The target is a protein containing an N-acetyltransferase domain. Its site is a largely helical surface, where an alanine-rich patch lies among charged side chains.

Target sequence: MLADGSHDIPPGKVVEVTTYLEMRRPPPARGGAMPEGCTIRHVTDPDPAWYRALFLRVGGADWLWFSRLRLSEAALGAAITDPGVEVYAVECQGRAEGLLELDSRDGESCELAYFGLTPALIGQGVGRALMNFAIERAFSRPITRFHVHTCQLDSPQALGFYRRAGFTPVRQSVEVSDDPRLTGDLPPEAGSHVPIFRP

Starting nanobody: EVQLQESGGGLVQAGGSLRLSCAASGSISSLYIMGWYRQAPGKQREVVAVINSGGRAFYVDSVKGRFTISRDNAKNTVYLQMNSLKPEDTAVYYCNVLNIRRGGVWEWGKGTLVTVSS

Computed backbone of the complex, before any changes:
């Protein structure tokens, strides 16, 4: 339990205030179809190199997503091809510009593990359409909980987006990690809005 | 607390075979990636093979065609069948499991020595 007050963070770290959100049943259907020229493709046998490249473009470069990037190629391949994991790409003009990953390995819940779009797709209704697809896909099985987490390092629009989609905040945590730009998991220029504090 | 116990290591002549096994016990809530890593003297620990909850296996190039990873989910046990062994396969072999959460946590066994003589 953190006491009231200031808590100094050692140099070389990043701090995340993580909000956990959940949805216990599908909300009323929303409108919003995928724009013309974009499709959602189920990537049934994702190549780790392709996945890493897309992961970096949708989350690593701007929002400091690093967890998939720290895995060995073998471990990443094992994770993204697990039968309980579904990987989808949003493809526009023949190029992957969005990533959706659903994780249903525990059987009773589904996690929205990754949901991200490149800057090329922002503001075109793709996020809403992809979220409608994700909700329908998650509840296609008799799950009791569809859940997601986000932190202040993510897009400033993310929390509001999840709430508008029907997710309810249920808890928070503070997480401290080695800065991925200093460990080599991400380039030094990633997440330019987040300062680097070098040891 | 997760505990990992490796067995099956030993001394073998080049061209021979060994079968490693590793049983996982304790507070294991979701074991869905299990693997074998090895560390030769003076080298960093490297992946050998990993296997997901559905039984799909991944190998480092140097062991493809010679080594086979498999698992028994009911026993929480992972196996490594090592055939056509070479002196460069000499290392301490470590079993692991990945409890994937934000940040990930690897749980490691104590290791078992494999020595391949020429």
């Amino acid at each position: 339990m953190l006491a009231d007050g200031s808590h100094d963070i050692p140099p070389g770290k990043v701090v995340e205030v993580t909000t956990y959100l959940e949805m216990r049943r599908p909300p009323p259907a929303r409108g919003g179809a995928m724009p013309e020229g974009c499709t959602i493709r189920h990537v049934t046998d994702p190549d780790p190199a392709w996945y890493r490249a897309l992961f970096l473009r949708v989350g690593g470069a701007d929002w400091l997503w690093f967890s998939r990037l720290r895995l060995s190629e073998a471990a990443l391949g094992a994770a993204i091809t697990d039968p309980g994991v579904e990987v989808y790409a949003v493809e526009c003009q023949g190029r992957a510009e969005g990533l959706l990953e659903l994780d249903s390995r525990d059987g009773e819940s589904c996690e929205l593990a990754y949901f991200g779009l490149t800057p090329a797709l922002i503001g075109q209704g793709v996020g809403r359409a992809l979220m409608n697809f994700a909700i329908e896909r998650a509840f296609s099985r008799p799950i009791t909980r569809f859940h997601v987490h986000t932190c202040q390092l993510d897009s400033p629009q993310a929390l509001g987006f999840y709430r508008r989609a029907g997710f309810t905040p249920v808890r928070q945590s503070v997480e401290v990690s080695d800065d991925p730009r200093l460990t080599g998991d991400l380039p030094p220029e990633a997440g330019s809005h987040v300062p680097i504090f070098r040891p | 607390e997760v505990q990992l116990q490796e067995s099956g290591g030993g001394l073998v002549q080049a061209g021979g075979s060994l079968r490693l096994s590793c049983a996982a016990s304790g507070s294991i809530s979701s074991l869905y990636i299990m693997g074998w890593y090895r560390q030769a003297p003076g080298k960093q620990r490297e992946v050998v093979a990993v296997i997901n909850s559905g039984g799909r296996a991944f190998y480092v190039d140097s062991v493809k065609g010679r080594f086979t990873i498999s698992r028994d989910n009911a026993k929480n046990t992972v196996y490594l069948q090592m055939n056509s062994l070479k002196p460069e396969d000499t290392a301490v072999y470590y079993c692991n499991v990945l409890n994937i959460r934000r940040g990930g946590v690897w749980e490691w066994g104590k290791g078992t020595l494999v020595t391949v003589s020429s």

Residues are numbered sequentially along each chain, not by an antibody scheme. All structures and binding effects described here are computed, not measured in experiments.

At the start, binder I33 in CDR1 and V50 and F58 in CDR2 together cover target A74, G77, A78 and A79. Binder N52 hydrogen-bonds to target T81 and the A78 backbone, binder S53 to target D82, and binder R56 forms a salt bridge with target D45. CDR3 reaches target R70 and E175. Each candidate is made from, and compared with, the best design so far, the incumbent.

The replacement I100P, in CDR3, is expected to help and is carried forward. Isoleucine grazes target R68 and A79, whereas proline grazes R68 and R105, and binder L98 now settles against target L71. Proline's own contacts are light, so it may act by restricting the loop's shape.

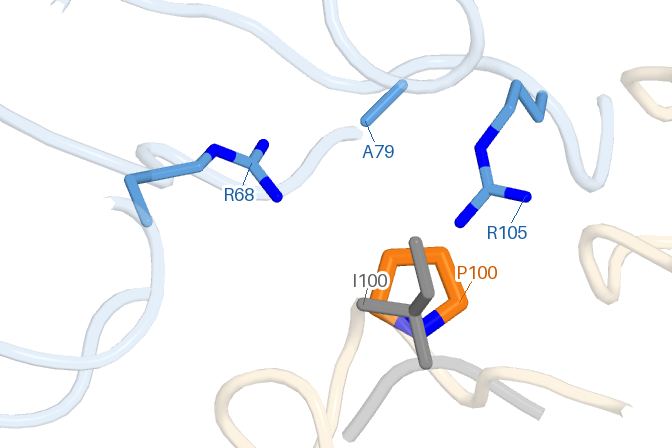
I100P, with the old side chain gray, the new one orange, and target R68, A79 and R105 blue. The close-ups each come from a single predicted structure, whose polar contacts are dashed; the text goes by what most predictions agree on, which may be fewer bonds.

With L31G+F58M+R101W, predicted affinity is lower, and the incumbent stays. In CDR1, glycine keeps a backbone hydrogen bond to target R105 but loses leucine's packing, while methionine covers the same patch as phenylalanine. Tryptophan removes a positive charge near target R105 and spreads over target R68, V85, E101 and their neighbors. Added contacts evidently do not ensure improvement.

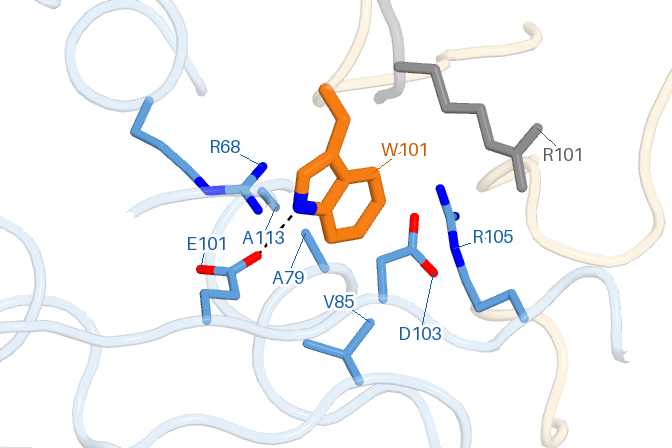
R101W among target R68, V85, E101 and R105.

The modelled interface improves with L31T+N99D+G103S+G104E, which becomes the incumbent. Binder D99 forms a salt bridge with target R105, where asparagine had no lasting contact. Binder T31 holds the same arginine but releases target D106, and binder S103 and E104 touch little. The new charge pair is a plausible cause, though it is not tested alone.

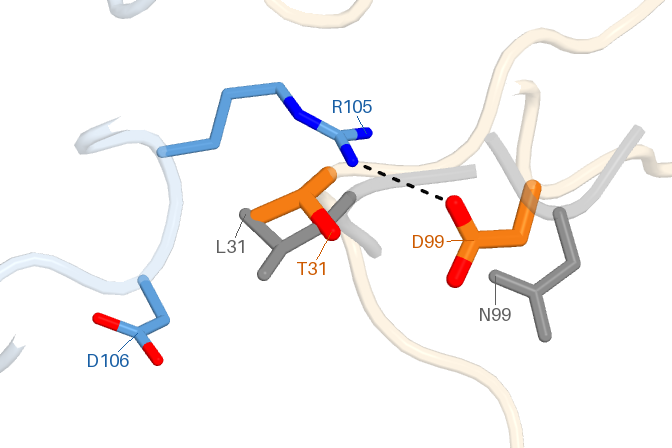
L31T and N99D beside target R105 and D106.

T31W+S53H+R56T+R101Y is strongly disfavored by the calculation. In the incumbent, binder R101 pairs with target E111 and hydrogen-bonds to target A113 and Y114. Tyrosine finds other partners but cannot form a salt bridge. The other replacements remove hydrogen bonds to target R105 and D82 and the bridge to D45, so the damage may be shared.

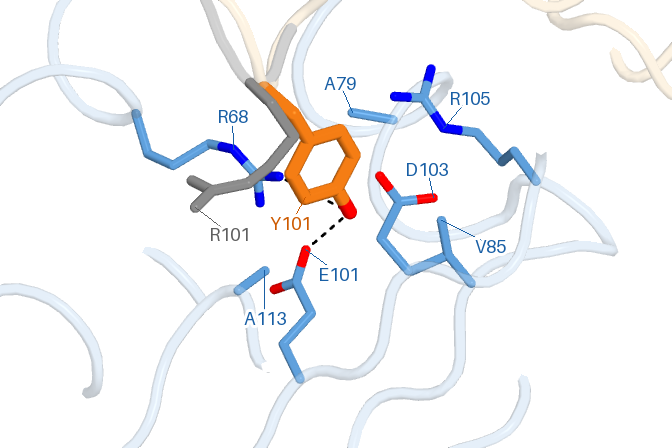
R101Y among target R68, E101, D103 and R105.

For L98I+R101K+R102T+S103R, predicted binding is much weaker. Lysine keeps the bridge to target E111 but loses the hydrogen bonds to A113 and Y114, suggesting that charge alone cannot stand in for arginine's branched tip. Binder R103 bonds to the backbone of target R70, yet brings two positive charges together. Binder positions 98 and 102 make little contact either way.

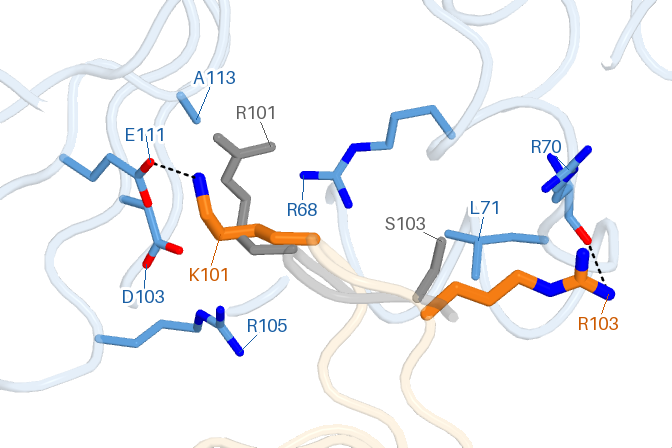
R101K and S103R near target R70, E111 and A113.

R102G is expected to hurt and is not kept. Arginine only brushes target E111, and glycine only brushes target S67, so direct contacts do not explain the result. Extra loop flexibility or the lost charge could be responsible.

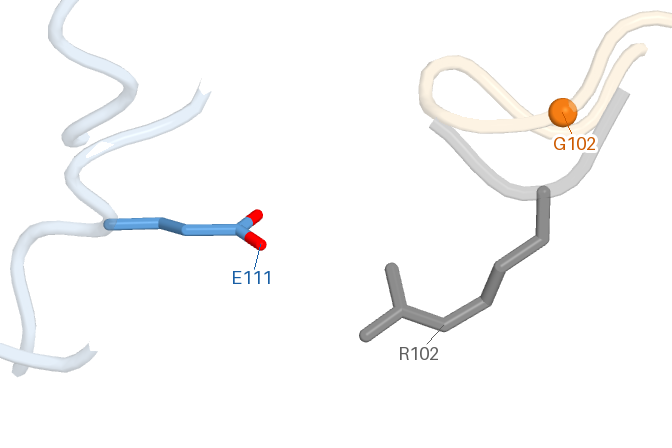
R102G near target E111.

T31N+V50D+D99E+E104D leaves predicted affinity about the same, so the incumbent stands. Binder D50 adds hydrogen bonds to target S72 and the A75 backbone, and the binder's framework residues Y37 and V47 also reach that serine. Contacts with target R105 persist, but binder S53 loses its backbone bond to target D82. Gains and losses may cancel.

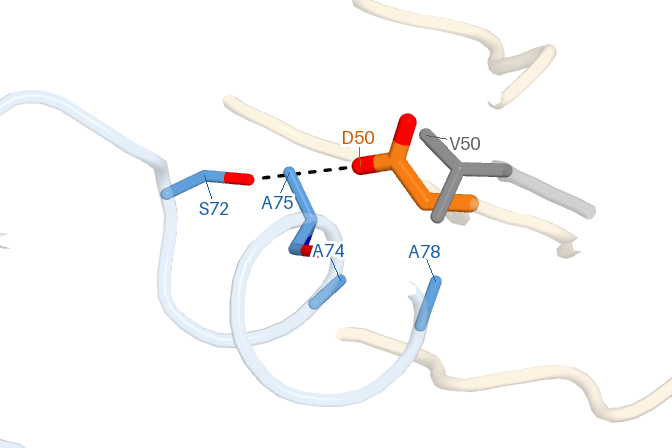
V50D beside target S72, A74 and A75.

With G54L+L98V+E104T, the modelled interface deteriorates sharply. The new side chains gain contact with target P83, L71 and E175, respectively. CDR2, however, loses its backbone bond to target D82, its bridge to D45 and phenylalanine's contact with A74. One inference is that a side chain at binder position 54 disturbs a turn suited to glycine.

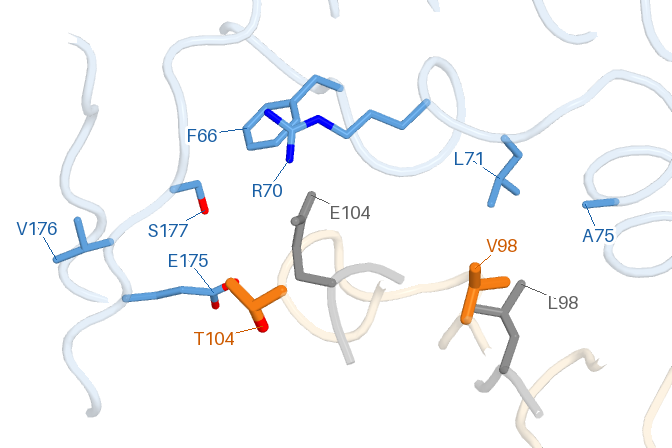
E104T and L98V with target L71, A75 and E175.

V105I makes no appreciable difference to predicted binding and is not adopted here. Neither valine nor isoleucine maintains contact with the target, which fits a neutral result.

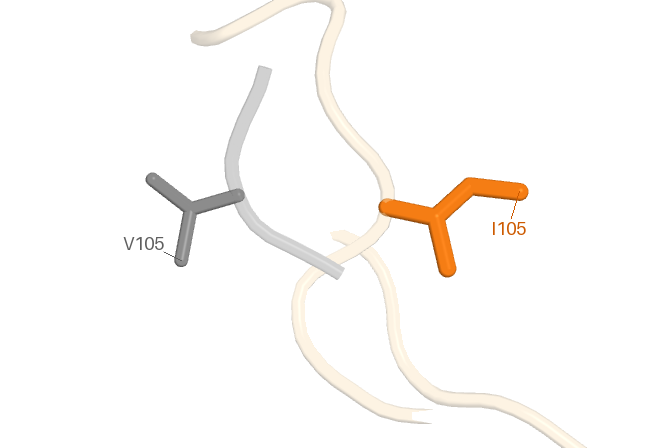
V105I, with the old binder laid onto the new pose and no target residue close enough to draw.

Predicted affinity is far lower with N52P. Proline still rests on target A78 but has no amide group to hydrogen-bond to its backbone. Binder S53 also loses its bonds to target D82, and binder D99 its bridge to target R105, although binder R102 gains one to target E175. Proline probably distorts CDR2 as well as removing a bond.

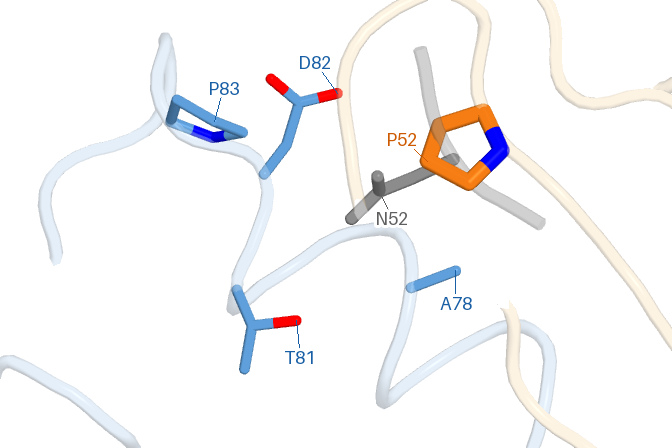
N52P beside target A78, T81 and D82.

The calculation heavily disfavors G54V+F58V+R101Q+S103G. Binder V54 meets target P83, but the backbone bond to target D82 and the bridge to D45 disappear, as they did with leucine there. Binder V58 covers less of the helix than phenylalanine. Glutamine finds new hydrogen bonds but forfeits the bridge to target E111. No single replacement can be blamed.

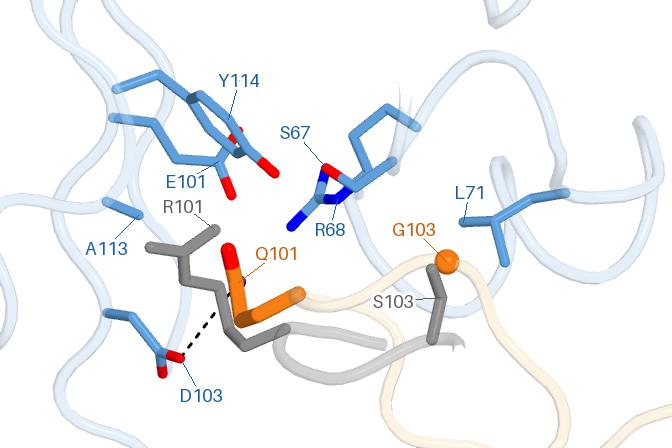
R101Q and S103G near target S67, D103 and Y114.

P100S is essentially neutral in the calculation, and proline stays. Serine preserves the incumbent's backbone bond to target R68 and packing against A79, and adds a hydrogen bond to R105. Meanwhile binder D99 loses its salt bridge and binder R101 leaves target A113, which may offset the gains.

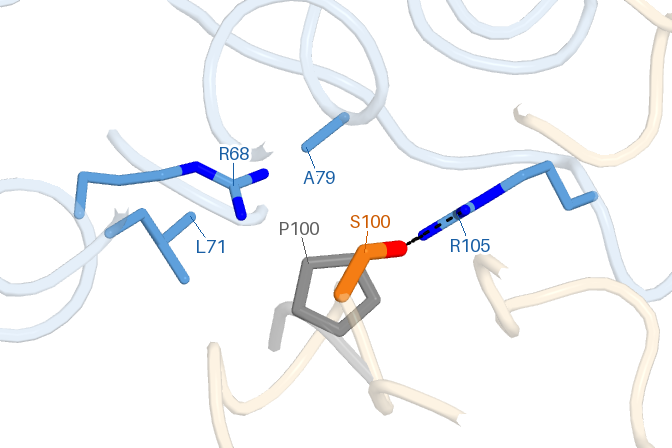
P100S among target R68, A79 and R105.

N52D+G54P+R56S is expected to hurt greatly. The candidate cannot be placed reliably on the target, so its contacts are unknown. Chemically, it removes the partner of target D45, puts an acid near target D82 and replaces a flexible glycine with proline, any of which could contribute.

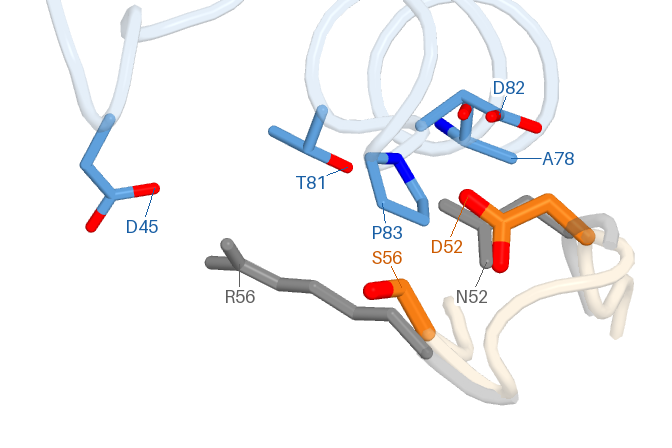
N52D and R56S, laid onto the earlier design's pose, with target D45, A78, T81 and D82.

Predicted binding is stronger with M34L+V105I+W106L, the new incumbent. None of these positions steadily touches the target before or after, so the effect appears indirect. Binder V47 now lies against target S72 and A74, and binder R101 gains a bridge to target D103 while leaving A113. Binder D99 loses its bridge. Since V105I alone is neutral, the other replacements, or the combination, probably matter.

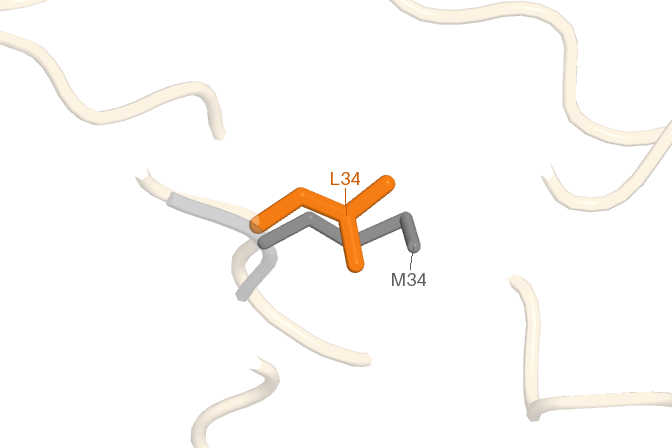
M34L, with no target residue close enough to draw.

For G54I+R101H+S103T, predicted affinity is much lower, and no dependable bound arrangement emerges. In the incumbent, binder R101 pairs with target D103, D106 and E111, while binder S103 hydrogen-bonds to target R68 and R70. Histidine, shorter and mostly uncharged, seems a poor match for that acidic cluster, and the branched replacements may crowd their loops.

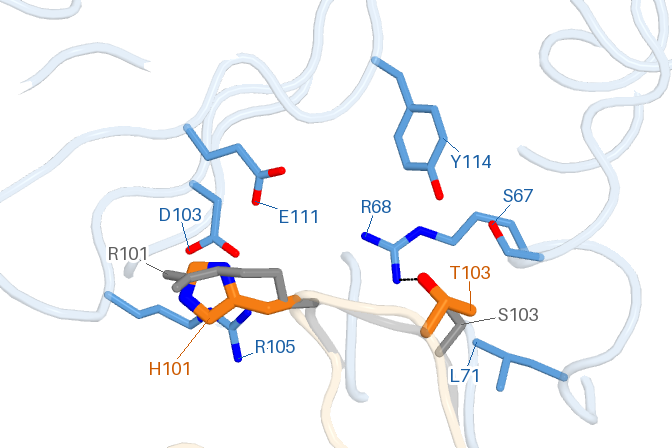
R101H and S103T with target R68, D103 and E111.

The best design overall carries L31T+M34L+N99D+I100P+G103S+G104E+V105I+W106L. Its interface is modelled with confidence, and its predicted binding is far stronger than at the start.

Final nanobody: EVQLQESGGGLVQAGGSLRLSCAASGSISSTYILGWYRQAPGKQREVVAVINSGGRAFYVDSVKGRFTISRDNAKNTVYLQMNSLKPEDTAVYYCNVLDPRRSEILEWGKGTLVTVSS

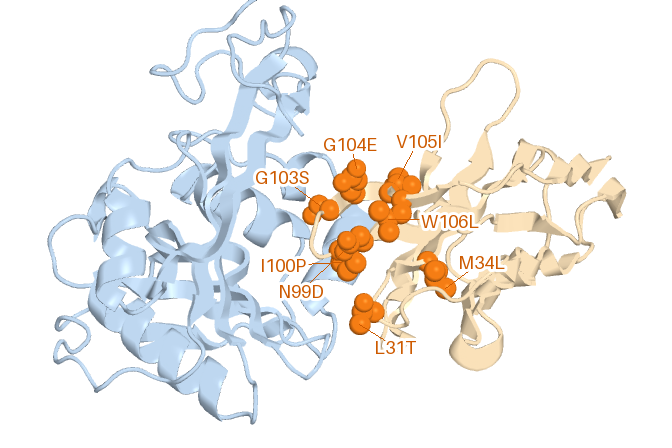
The final complex, with the target pale blue, the binder pale orange and side chains that differ from the start as orange spheres.

The predictions favor a binder that covers the target's alanine-rich helix with nonpolar side chains, here I33, V47, V50 and F58, although aspartate at position 50 is tolerated in one combination. Around that patch, they favor an amide at binder position 52, a small hydroxyl at 53 for target D82, glycine at 54, and arginine at 56 for target D45. In CDR3, they favor proline or serine at 100, arginine at 101 facing the target's acidic cluster, and binder R102 and S103 along target S67 to L71.

The changes to avoid, as modelled, are proline at binder position 52 and glycine at 102. On the weaker evidence of combined replacements, the same goes for bulk at 54, loss of arginine at 56 or 101, and a positive side chain at 103 beside target R70. Positions outside the interface also deserve attention, since they may help the contacting residues settle into place.